User: The target is Cmr5, a CRISPR type III-B/RAMP module-associated protein from a Candidatus Bathyarchaeota archaeon, possibly one domain of it.

Target: MSLKKMEKSGNSKFVDPRLLSNVFQHILSRRFADAERSIDELEVKIRERGYSEFASGFICALKGIVLMYRAGEQDTFISKLDLNNASMLKRYYREFLEHSKNKLHADYDCGYFSALAEFVHFALKNVDKKG

Starting nanobody: QVQLVESGGGLVQSGDSLRLSCTASGRDIDFLFMGWYRQAPGKRRELVADIGLMILEEYADSVKGRFTISRDNTKDTVYLQMNSLKPEDTAVYYCNALDIDDDRNYWGKGTQVTVSS

A model of the two together, with the target as the first chain:
Amino acid sequence: MSLKKMEKSGNSKFVDPRLLSNVFQHILSRRFADAERSIDELEVKIRERGYSEFASGFICALKGIVLMYRAGEQDTFISKLDLNNASMLKRYYREFLEHSKNKLHADYDCGYFSALAEFVHFALKNVDKKG
Amino acid sequence: QVQLVESGGGLVQSGDSLRLSCTASGRDIDFLFMGWYRQAPGKRRELVADIGLMILEEYADSVKGRFTISRDNTKDTVYLQMNSLKPEDTAVYYCNALDIDDDRNYWGKGTQVTVSS
């Protein structure tokens, strides 16, 4: 089930935008303990609405982003992502968006790529504010 | 090529509500970063609200808690619900789209919102 279908079915927003924005802000500020707490809060609220593979993938991606930045691994796409390069961020956004909408992907993968797309979008907006 | 058509503007009294609509054609809005800007006479165009793929929203401080942006991808439409309108909200409201594939900004013609005291 894509995020688009969840919204169309009359459900309110999949997740509170303020809560998601806080997660990304903590990640970009390298406040990883705060980011993890915010992800836990988000997970609780999502699970109150019932289990879905989309939600599981979405949460997994958020936790993965924090883990990759916290660990400082040099070979991940996250470690190579230039958060000040708008053209690069737009290319990643297009790729993640396409994967998140691919009807041949399992719902888990659609959720995973949706969260990555949202992260890159948030990062892109920060570049636009500085430019 | 993307074309944007705004509607829903008008003359209202302080405290009233309006809902603006922006319908995109020539492109599936799933590939568009979309938002609302406004420009009052003699002032610079300013961001009012924008919306990401499905979740993230950003608002100008002056409209937080009063305005809500939303999207309906099945209609290729973005909405701006404006509640508790004030005379300071008087402006031409413009729909904006950034197409991720060609990096071009597209603007609608705008819709006038006038709030009398």

What is the site like?

Expert: It is mostly helical, mixing hydrophobic and charged side chains. All structures and outcomes here are computed predictions, with no binding measured. Numbering is sequential along each chain, and mutations are always in the nanobody.

User: Would F to Y at position 31 impair recognition of the target?

Expert: No, predicted recognition improves, making this the running best. In CDR1, F31 touches the target's L97. Tyrosine also reaches R94 and hydrogen-bonds to E98, plausibly through its added hydroxyl.

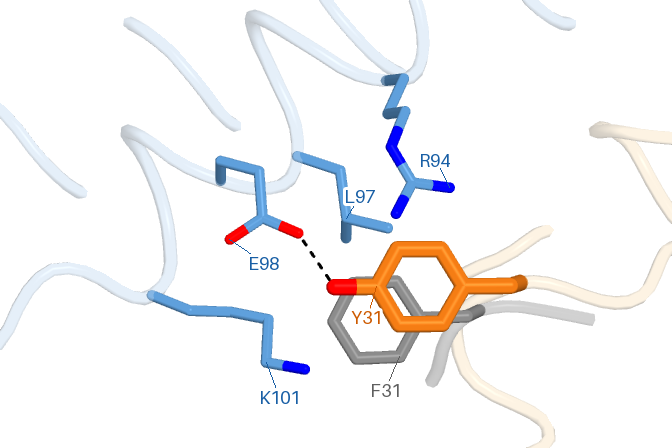
F to Y at position 31 near the target's R94, L97 and E98, with the old side chain gray, the new orange and target residues blue. Each close-up shows one of several predicted models, with close polar atoms joined by dashes; some don't hold up in repeat predictions, and the text doesn't count them.

User: Is M to K at position 54, with I to W at 100, an improvement or a regression?

Expert: A large predicted regression, so both are dropped. Originally, M54 in CDR2 touches the target's L3, and I100 in CDR3 its Y93. The mutant has no reliable pose, leaving the cause unclear.

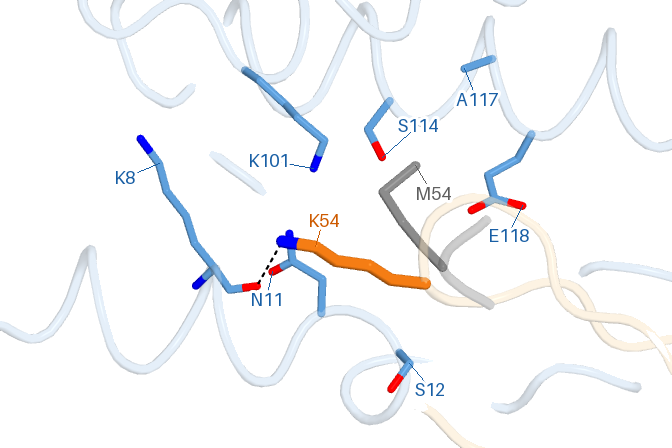
M to K at position 54 near the target's S114, A117 and E118.

User: What's the likely effect of D to Q at position 28 and G to D at 52?

Expert: Likely a loss in binding, so neither stays. Glutamine cannot keep CDR1's salt bridge to the target's K101, and aspartate adds charge where CDR2 grazes H121. Either might matter, but the pose is uncertain.

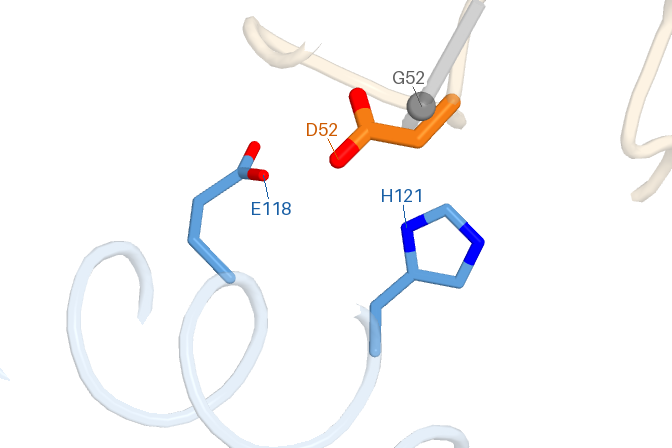
G to D at position 52 near the target's E118 and H121.

User: Any binding benefit from L to H at position 53?

Expert: Yes, a predicted benefit, and it is kept. Leucine in CDR2 rests on the target's Y93 and L97. Histidine hydrogen-bonds to Y93 and S114 and contacts A117 and E118, suggesting that a polar ring suits this partly polar patch.

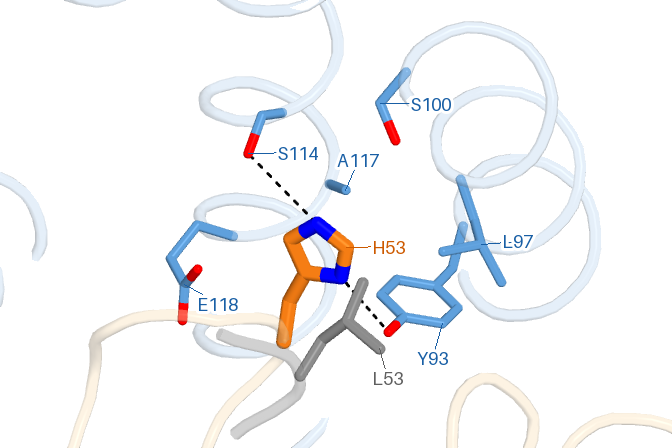
L to H at position 53 near the target's Y93, S114 and E118.

User: Would I to V at position 55 and L to D at 98 impair recognition?

Expert: No, modelled recognition improves, and both join the running best. Valine keeps CDR2's hydrophobic contacts with the target's F14, V15, P17 and L20. In CDR3, leucine only brushes the target's K90, whereas aspartate forms a salt bridge, despite nearing D128. That may help, though neither mutation is tested alone.

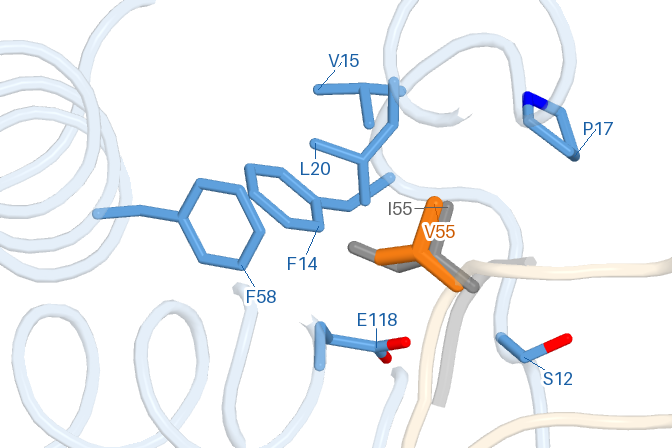
I to V at position 55 near the target's F14, P17 and L20.

User: How does H to F at position 53, with R to V at 104, compare?

Expert: It is predicted to perform on par, so the running best stands. Phenylalanine covers histidine's patch plus the target's L97. Neither residue at CDR3 position 104 makes lasting contact.

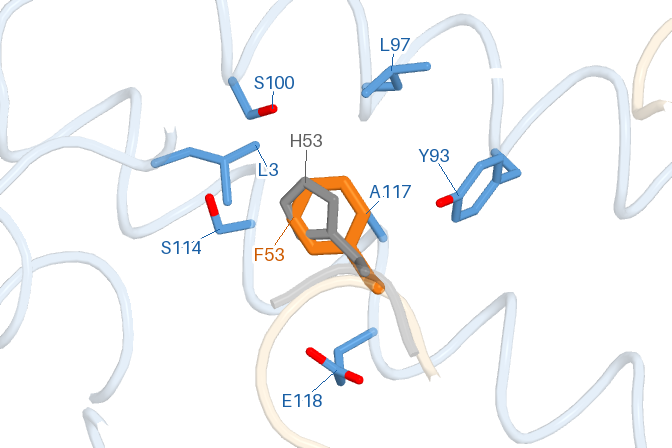
H to F at position 53 near the target's Y93, L97 and A117.

User: What should I expect from I to D at position 100 and D to Y at 101?

Expert: Likely a large loss in binding, and both are discarded. I100 lies against the target's Y93 and R94, while the neighbouring D101 pairs with R94's charge. Losing these contacts could explain it, but no dependable pose emerges.

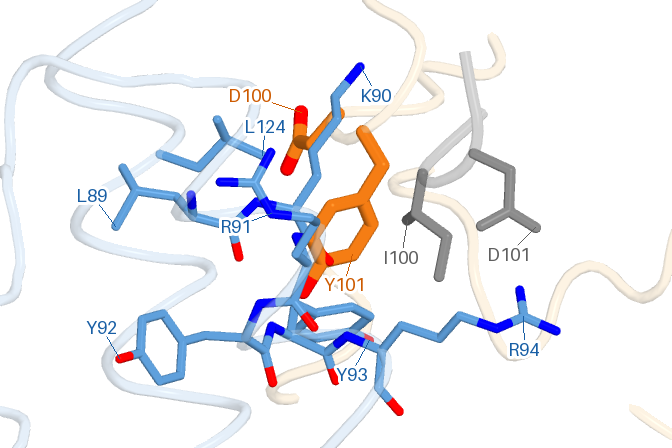
I to D at position 100 and D to Y at 101, laid onto the earlier pose near the target's Y93 and R94.

User: Any benefit from H to Q at position 53 with E to Y at 57?

Expert: None. The pair is a large predicted liability and is dropped. Glutamine loses contact with the target's S114, A117 and E118. Tyrosine, also in CDR2, still touches P17 but forfeits the salt bridge to K13. Their effects cannot be separated.

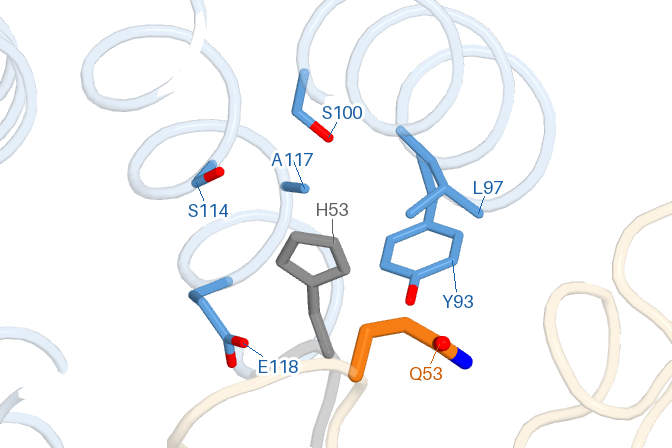
H to Q at position 53 near the target's Y93, L97 and S114.

User: Would E to R at position 57 impair recognition?

Expert: No, predicted recognition stays steady, and the running best keeps glutamate. Arginine gives up the salt bridge to the target's K13 and only skims P17, so that bridge appears dispensable.

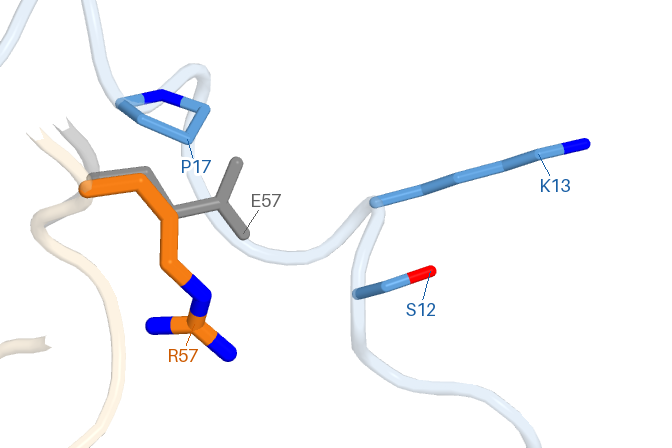
E to R at position 57 near the target's K13 and P17.

User: Is I to Y at position 100 an improvement or a regression?

Expert: A large predicted regression, so isoleucine stays. Tyrosine keeps the target's Y93 but trades R94 for K90 and L124, while the nanobody's D102 loses a backbone hydrogen bond to K90. The ring may displace CDR3.

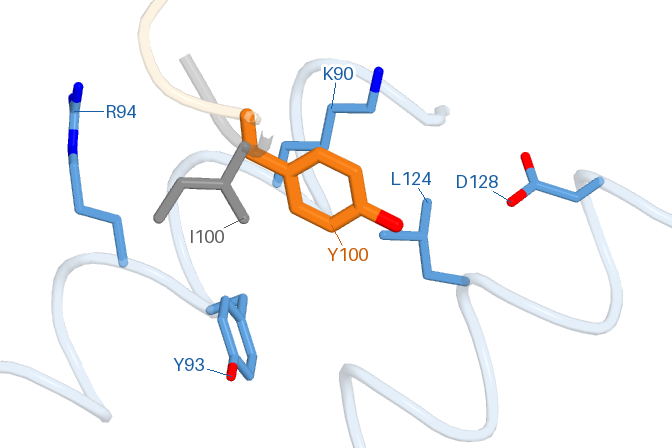
I to Y at position 100 near the target's K90, Y93 and R94.

User: What's the likely effect of Y to W at position 31 and E to D at 58?

Expert: Likely a gain in binding, giving a new running best. Tryptophan lies on the target's L97 and E98 without tyrosine's hydrogen bond. The shorter aspartate in CDR2 loses the salt bridge to K129. These contacts don't explain the gain.

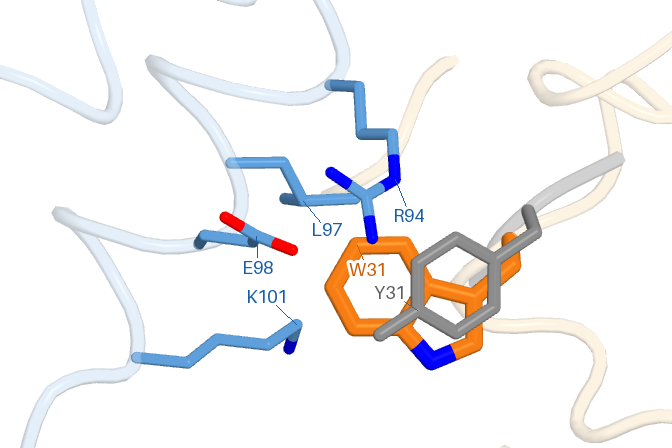
Y to W at position 31 near the target's L97 and E98.

User: Any benefit from W to K at position 31 with M to N at 54?

Expert: None. Predicted binding falls sharply, and neither is kept. Lysine loses tryptophan's hold on the target's L97 and E98. Asparagine swaps methionine's contacts with L3, F14, F54 and F58 for hydrogen bonds to K13 and S114. Lost hydrophobic packing at either position may be responsible.

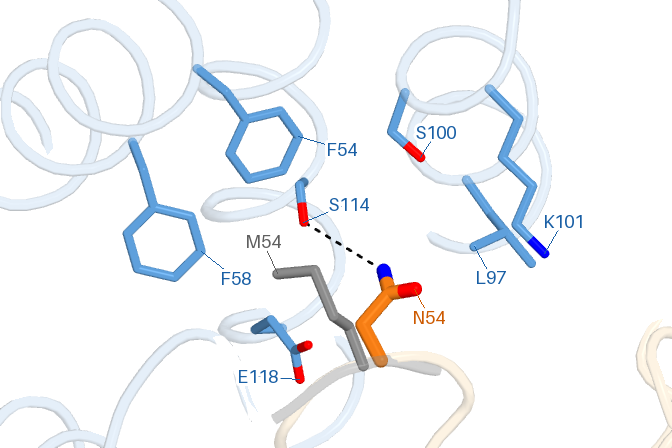
M to N at position 54 near the target's F54, F58 and S114.

User: Would H to I at position 53 impair recognition?

Expert: Yes, modelled recognition is impaired, so histidine stays. Isoleucine touches the target's Y93, L97 and E118 but misses S114 and A117. Histidine and phenylalanine both reach those two, so ring shape may matter.

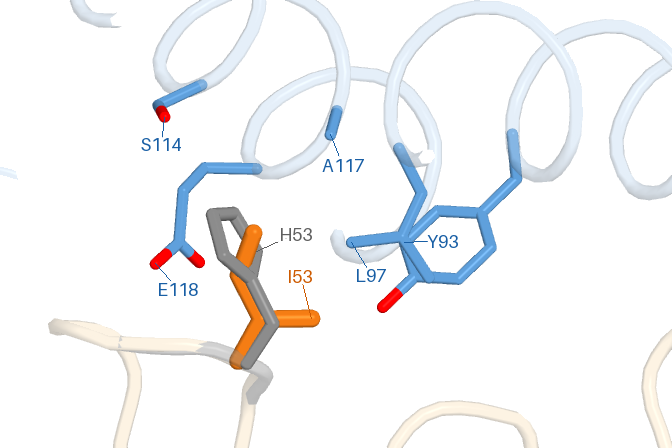
H to I at position 53 near the target's L97, S114 and A117.

User: Is D to M at position 58 an improvement or a regression?

Expert: A predicted improvement, and it is carried forward. Aspartate hardly reaches the target's K129, whereas methionine settles against F122, K125 and N126. The nanobody's framework L47 also meets the target's V127. The extra packing apparently outweighs a lost salt bridge between the nanobody's D50 and the target's K125.

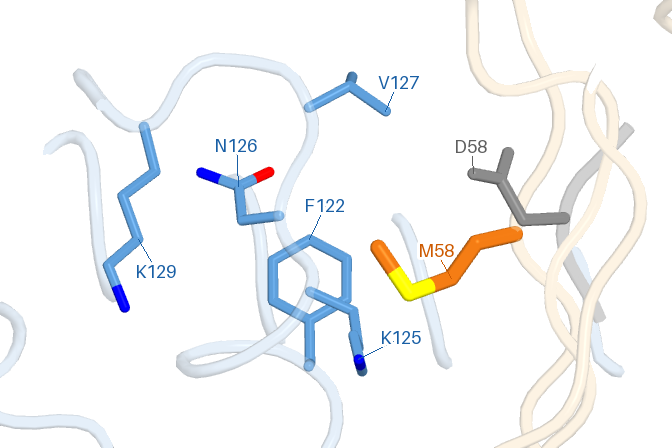
D to M at position 58 near the target's F122, K125 and N126.

User: What's the likely effect of E to W at position 57?

Expert: Likely a large loss in binding, so glutamate stays. Tryptophan keeps the target's P17 and gains a backbone hydrogen bond to S21, but the salt bridge to K13 goes, as does the nanobody's V55 backbone bond to it. Since arginine is tolerated, aromatic bulk seems likelier to blame than lost charge.

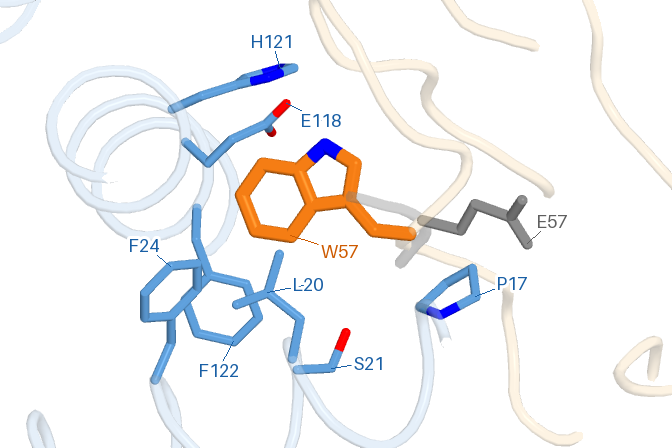
E to W at position 57 near the target's P17 and S21.

User: Which design is best overall?

Expert: The one carrying W31, H53, V55, M58 and D98. It is predicted to bind far better than the start, with a confidently modelled interface.

Final nanobody: QVQLVESGGGLVQSGDSLRLSCTASGRDIDWLFMGWYRQAPGKRRELVADIGHMVLEMYADSVKGRFTISRDNTKDTVYLQMNSLKPEDTAVYYCNADDIDDDRNYWGKGTQVTVSS

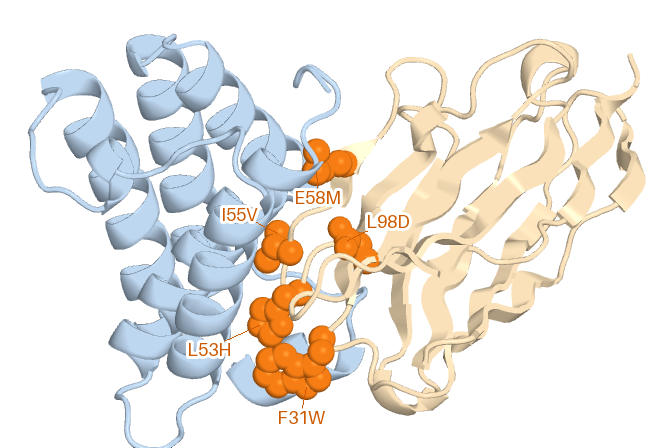
The final complex, with the target pale blue, the nanobody pale orange and side chains that differ from the start as orange spheres.

User: What does this target want from a binder?

Expert: The predictions favor a hydrophobic CDR2, with M54, V55, L56 and M58 covering the target's F14, L20, F24 and F122. They favor tyrosine or tryptophan at 31 and a ring at 53, both beside the target's L97, and isoleucine at 100 against its Y93 and R94. The nanobody's acidic D30, D98 and D101 complement the target's K101, K90 and R94.

They disfavor tryptophan at 57, tyrosine at 100 and isoleucine at 53. Polar replacements at 54 also look risky, though they appear only alongside other mutations.